Student: The target is molybdopterin synthase subunit MoaD, from Micromonosporaceae: MVTVLLSAGWAHRGQRRFVCPEGTVRDIIREFVATYPAYRRRLLDSAGEPLTYYNVYLDGVLVENADRARVWVGSDSTVAIVPPLAGG

The starting minibinder, 93 residues long, is: SRARERYLEAARTIAERAGLDPKEARMYLRAAENPLDRSPGTPATRIYDLYGLLSLYTDDPARIIGGFVRETELLTEAERRRVLAFLRRRRRQ

Computed backbone of the complex, before any changes:
């Protein structure tokens, strides 16, 4: 299983740590939203594709937006989703 | 560069203060090498990055970052005030 981490500011009822099946980064984000629809507007556009304003880290390594559909995430890995805190 | 070294030293100090386990600390420090804000940064901008990353691993990142911010020489007094105000708002959430 893959661990999904969200920042404390996005936690609902304190839950920041979630589990998802293996897949690409894109698949994991879409599956996470399918399980927790409350995050849809934060994470997916109207076409169901991951939004680009947040960063995604795989085991601490930044995954570029363009690579999200091809980078495979295996078991025991962690996908962290982090929004920007100030406009850049 | 010296600024990058001081930033990464700050990240290590913050990870230690947060009590991150070795796996969490590795992920945190690795992510710190790729800051959330990619524009040329100020010391204050870098602290916001470290706060955002730390929030993945603790429910109270504002307390931990606040302690660091009060002691650090990385920030001007104006920057320190702004960052502490930002953290104060987050502690209520």
């Amino acid at each position: 299983m893959v661990t999904v981490l969200l920042s404390a500011g996005w936690a609902h009822r304190g839950q920041r740590r979630f589990v998802c099946p293996e897949g690409t980064v894109r698949d994991i984000i879409r599956e996470f939203v399918a399980t927790y629809p409350a995050y849809r507007r934060r994470l997916l556009d109207s076409a169901g594709e991951p939004l680009t304003y947040y960063n995604v880290y795989l085991d601490g390594v930044l995954v570029e937006n363009a690579d999200r559909a091809r980078v495979w995430v295996g078991s025991d890995s962690t996908v962290a989703i982090v929004p920007p805190l100030a406009g850049g | 560069s010296r600024a990058r070294e001081r930033y990464l030293e700050a990240a290590r100090t913050i990870a230690e203060r947060a009590g991150l386990d070795p796996k969490e600390a590795r992920m945190y420090l690795r992510a710190a090498e790729n800051p959330l804000d990619r524009s040329p940064g100020t010391p204050a901008t870098r602290i916001y990055d470290l706060y955002g990353l730390l929030s993945l691993y603790t429910d109270d990142p504002a307390r931990i970052i606040g302690g660091f911010v009060r002691e650090t020489e990385l920030l001007t007094e104006a920057e320190r005030r702004r960052v502490l105000a930002f953290l104060r708002r987050r502690r209520r959430q």

Where do they meet?

Tutor: Binder helix 2 lies against the target's Y57 to E64 stretch, while helix 3 meets target L5 to A8, R16, A80, V82 and L85. All structures and binding effects here are computed predictions, not laboratory measurements.

Student: Binder M27 rests on target D59 and T78, binder L36 has no steady contact, and binder F86 touches target L85. Would M27->Y + L36->V + F86->L make a stronger or weaker binder?

Tutor: Weaker, by prediction, so the starting design remains the template, the best so far. Y27 adds a hydrogen bond to target D59 and V36 reaches target N55, but contacts with target L62, E64 and L85 disappear. Those losses may outweigh the gains, though no single mutation can be blamed.

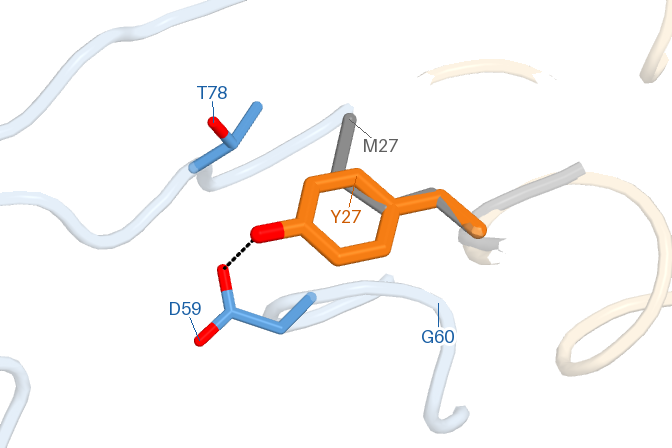
M27->Y, with the old side chain gray, the new one orange, and target D59, G60 and T78 blue. These views use one predicted model apiece and draw its polar contacts as dashes; the description keeps to bonds found in a majority of the models.

Student: Binder R30 hydrogen-bonds to the target's D59 backbone and lies against its G60 and V61; binder D37 has no stable partner. Is R30->Y + D37->I expected to increase affinity?

Tutor: No; a large decrease is expected, and the binder cannot be placed reliably. Losing arginine's hydrogen bond is a plausible cause, but D37->I may contribute.

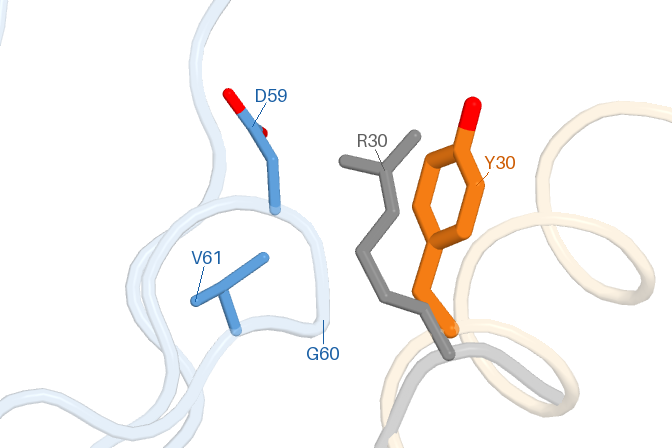
R30->Y beside target D59, G60 and V61.

Student: Binder A31 sits against target Y57 and G60, bonding backbone to backbone with the latter. Is binding impaired by A31->T?

Tutor: Yes, in the model. Threonine keeps target Y57 but loses G60, and binder M27 leaves target T78. A branched side chain probably prevents the backbones from approaching so closely.

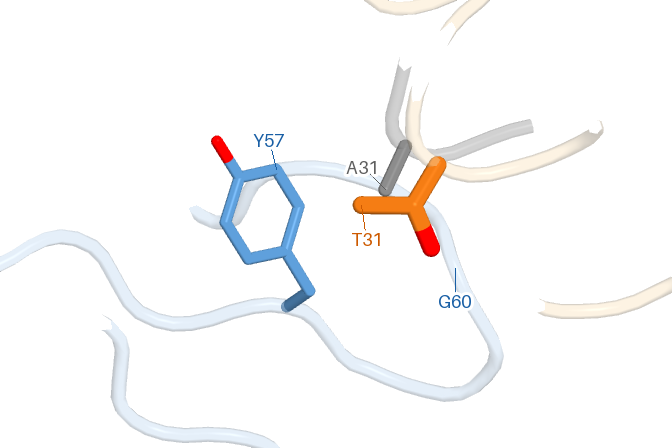
A31->T beside target Y57 and G60.

Student: In helix 3, binder S55 touches target S7 and shares a backbone hydrogen bond with target A8. How does S55->V look for binding?

Tutor: Poor; predicted binding deteriorates. Valine keeps both contacts and adds a backbone hydrogen bond to target R16, so the contacts don't explain the decline.

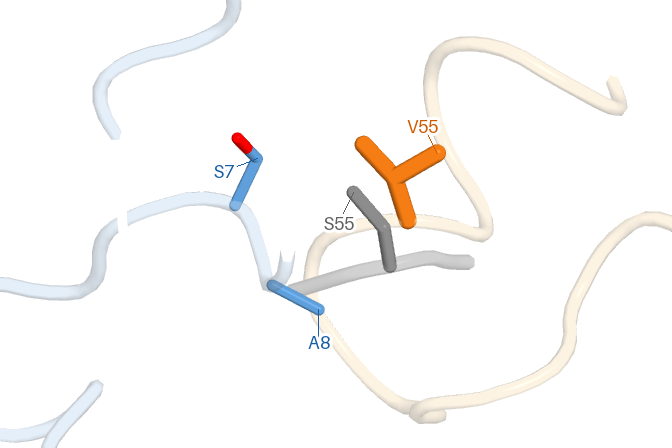
S55->V beside target S7 and A8.

Student: Binder L56 nestles against target L5, L6, A80 and V82, its backbone bonding to target R16. Would L56->S give a stronger or weaker binder?

Tutor: Stronger, by prediction, and this becomes the template. Serine retains target L5 and R16. Elsewhere, binder K23 hydrogen-bonds to the target's D76 backbone, binder S55 bonds to target S7, and binder P61 meets target A8. A smaller residue may let the surrounding surfaces settle together.

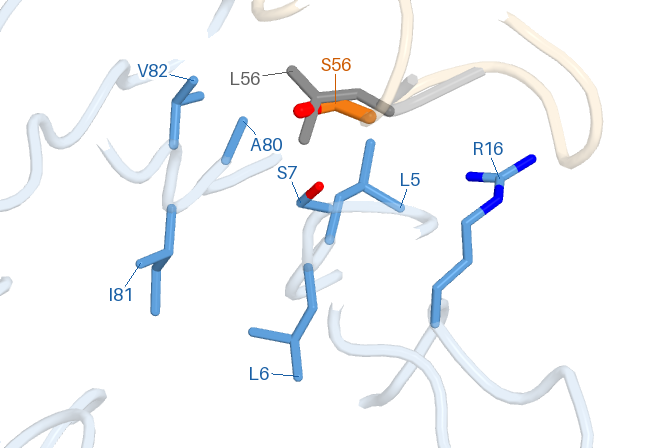
L56->S among target L5, L6, R16, A80 and V82.

Student: Back to binder M27, which started out against target D59 and T78. Is M27->D expected to increase affinity?

Tutor: No; a large decrease is expected, with no dependable binding arrangement. In this template, exchanging a hydrophobic side chain for a negative charge near target D59 may leave repulsion uncompensated.

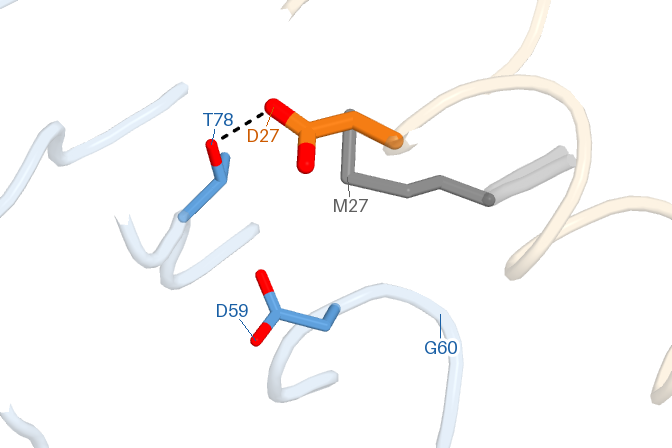
M27->D beside target D59, G60 and T78.

Student: Binder M27 therefore stays near target D59. Binder N34 touches target L62, and binder T58 grazes target A8 and R16. Is binding impaired by M27->D + N34->H + T58->S?

Tutor: Not at all; predicted binding is enhanced, and all three enter the template. H34 and S58 keep their predecessors' contacts. D27 sits close to the like-charged target D59, but binder K23 leaves target D76 to form a salt bridge with that D59 and a hydrogen bond with target T78. Binder E24 also pairs with target R17, while some packing on target L5 and S7 goes. The lysine may offset the repulsion; which companion mutation makes D27 acceptable is unresolved.

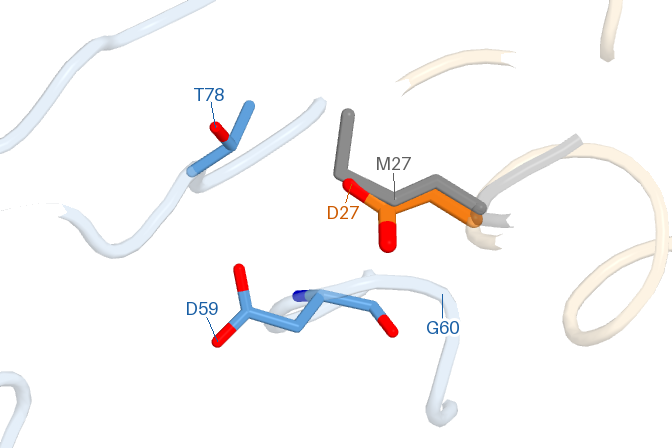
M27->D with target D59, G60 and T78 nearby.

Student: Binder S56 now hydrogen-bonds with target R16 and the target's I81 backbone, and binder F86 touches target L85. How does S56->I + F86->Y look?

Tutor: Poor; modelled binding deteriorates. I56 presses against target L5, S7 and V82 but loses the I81 bond. Binder positions 48, 51 and 86 all lose target L85, although binder H34 gains contacts. Bulk at 56 may displace helix 3, but the two mutations' effects aren't separated.

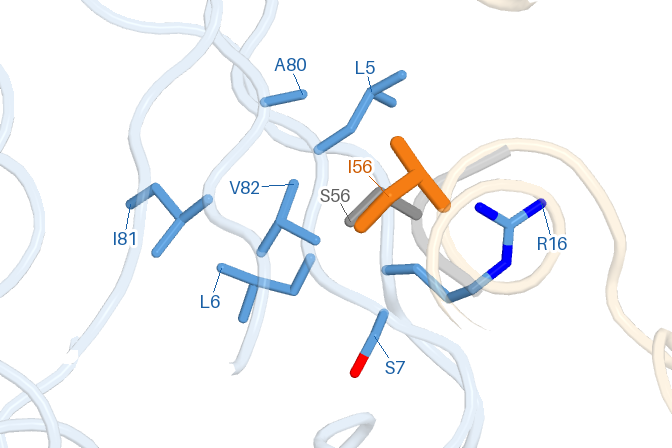
S56->I among target L5, S7, R16, I81 and V82.

Student: Binder P35 has no steady contact, and binder Y48 leans on target L85. Would P35->I + Y48->L bind more strongly or more weakly?

Tutor: More strongly, by prediction, so both join the template. I35 reaches target Y57, and L48 keeps target L85. Binder Y57 gains target A80, while binder F86 loses target L85. Added hydrophobic packing plausibly helps, though neither mutation can take sole credit.

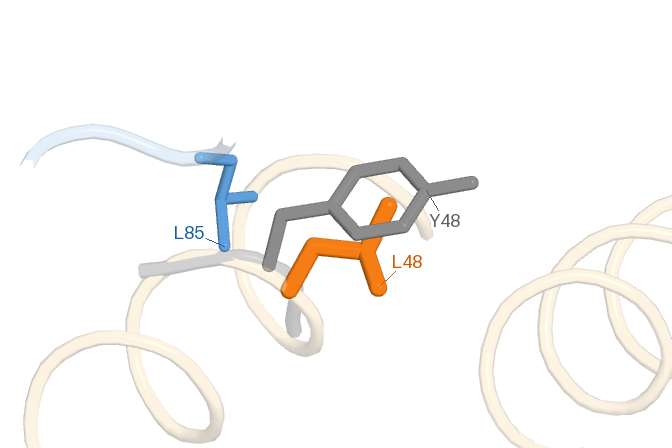
Y48->L beside target L85.

Student: Binder S55 hydrogen-bonds to target S7 and, through its backbone, to target A8. Is S55->A expected to increase affinity?

Tutor: No; essentially no change is expected, and the template keeps serine. The A8 bond survives, the S7 bond goes, and binder F86 regains target L85. The hydroxyl seems dispensable.

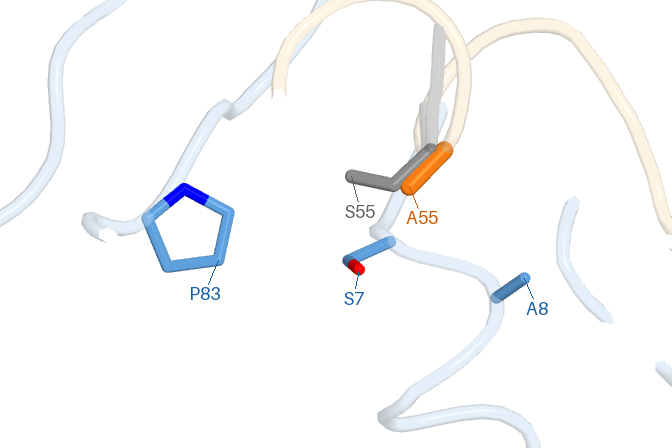
S55->A beside target S7, A8 and P83.

Student: Binder T45, in helix 3, makes no lasting target contact. Is binding impaired by T45->I?

Tutor: No, it's preserved in the model, and the template stands. Isoleucine finds no partner either, which probably explains the indifference.

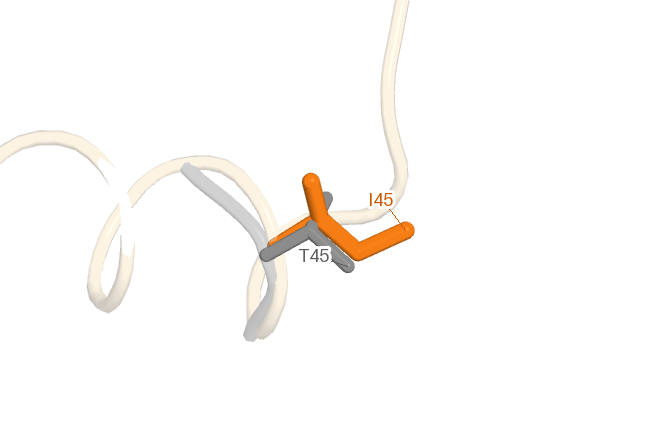
T45->I, with no target residue close enough to draw.

Student: Binder D49 and E73 lack steady contacts, while binder S55 bonds to target S7 and A8. How does D49->L + S55->A + E73->G look?

Tutor: Unremarkable, with predicted binding about the same, so none is kept. L49 only brushes target L85, A55 retains just the A8 backbone bond, and G73, in a loop, stays unengaged. Apparently little of importance changes.

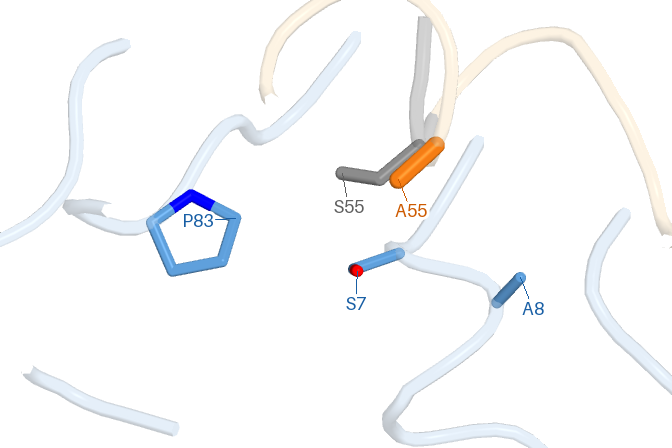
S55->A with target S7, A8 and P83 nearby.

Student: Binder E71, in helix 4, has no regular target partner. Would E71->S make a stronger or weaker binder?

Tutor: Neither; the prediction is comparable, and the template stays. Binder F86 picks up target L85, but serine itself seems too remote to matter.

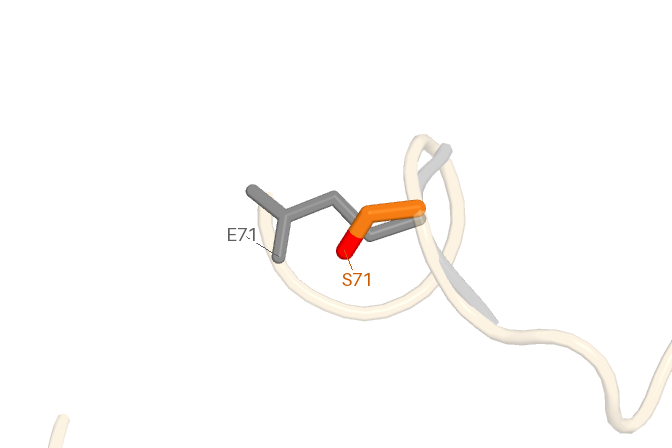
E71->S, with no target residue within drawing range.

Student: Binder D21 sits in a loop, also without a steady contact. Is D21->S expected to increase affinity?

Tutor: No; no real change is expected, so D21 stays. Serine doesn't engage the target either, suggesting this charge contributes little.

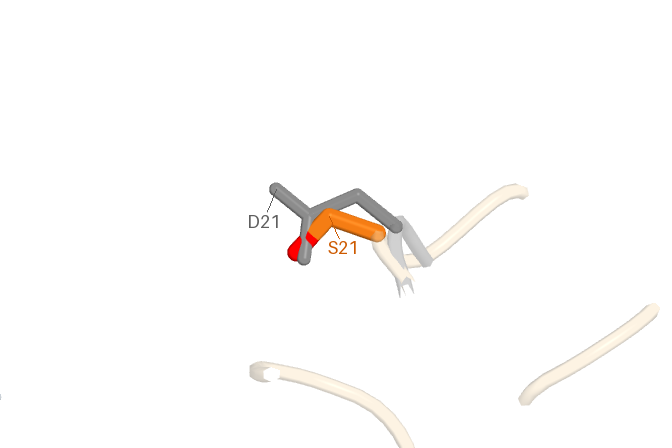
D21->S, with no target residue near enough to show.

Student: Binder S56 still bonds to target R16 and the target's I81 backbone. Is binding impaired by S56->F?

Tutor: Yes, severely, in the prediction. Phenylalanine contacts target L5, L6, S7, I81 and V82 and keeps the R16 bond. However, the hydrogen bonds to target I81 and S7 vanish, binder Y51 loses target L85, and binder Y57 loses target A80. As with leucine and isoleucine, bulk here probably costs the neighbors their fit.

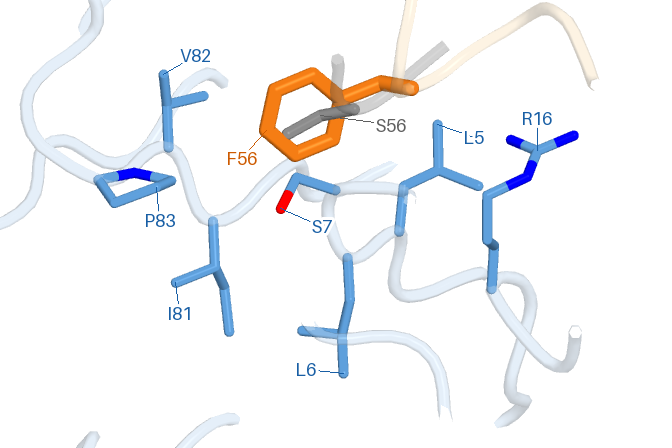
S56->F among target L5, L6, S7, R16, I81 and V82.

Student: Binder G52, in helix 3, only skims target V82 and L85. How does G52->A look?

Tutor: Unremarkable; computed binding is about level, and the template keeps glycine. A52 and binder F86 both settle against target L85, so a methyl group seems to fit without adding much.

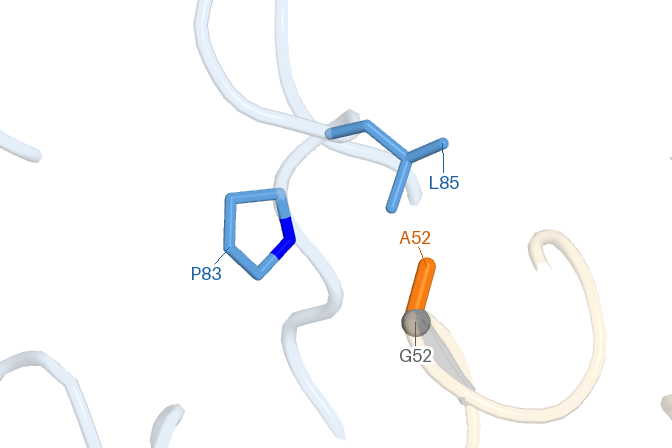
G52->A beside target P83 and L85.

Student: Binder K23 forms a salt bridge with target D59 and a hydrogen bond with target T78; binder H34 touches target L62. Would K23->E + H34->E be stronger or weaker?

Tutor: Far weaker, by prediction. E23 loses both interactions, while E34 still touches target L62. Reversing the charge near target D59 and binder D27 likely creates a repulsive cluster, although H34->E may share the blame.

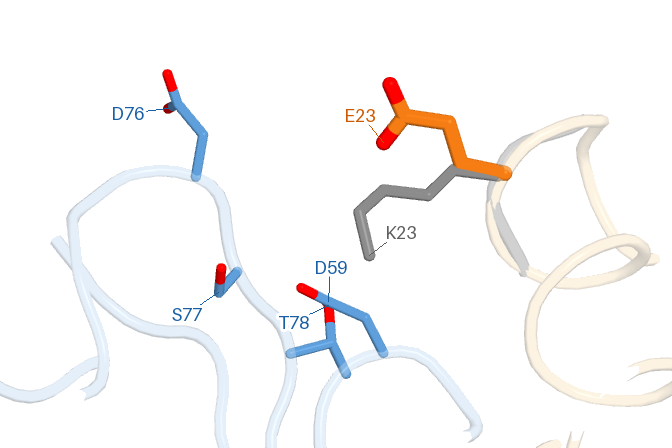
K23->E beside target D59, D76, S77 and T78.

Student: Which design comes out best overall?

Tutor: The one carrying M27->D + N34->H + P35->I + Y48->L + L56->S + T58->S. It is predicted to bind far better than the start, with a confidently modelled interface: SRARERYLEAARTIAERAGLDPKEARDYLRAAEHILDRSPGTPATRILDLYGLLSSYSDDPARIIGGFVRETELLTEAERRRVLAFLRRRRRQ

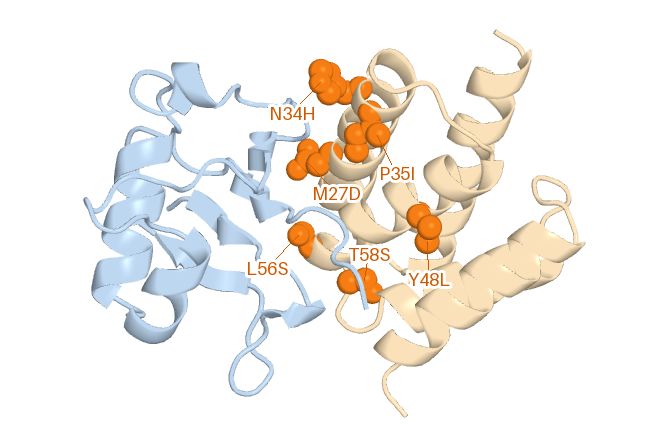
The final complex, with the target pale blue, the binder pale orange, and side chains that differ from the start as orange spheres.

Student: What does this target want from a binder?

Tutor: On helix 2, the predictions favor positive K23 and R30 facing target D59, negative E24 facing target R17, and a small A31 against target G60. Binder H34 and I35 cover target L62 and Y57, respectively.

Along helix 3, they favor hydrophobic L48 and Y51 on target L85, binder Y57 on target L5 and A80, serine or alanine at 55, and a small, polar serine at 56. Just beyond, binder D59 pairs with target R16.

They disfavor branching at binder 31 or 55, bulk at 56, and the designs that replace K23 or R30. Aspartate at 27 is favored only alongside N34->H + T58->S, while the mutations at 21, 45 and 71 make little difference. Throughout, an added contact is best judged together with what its neighbors lose.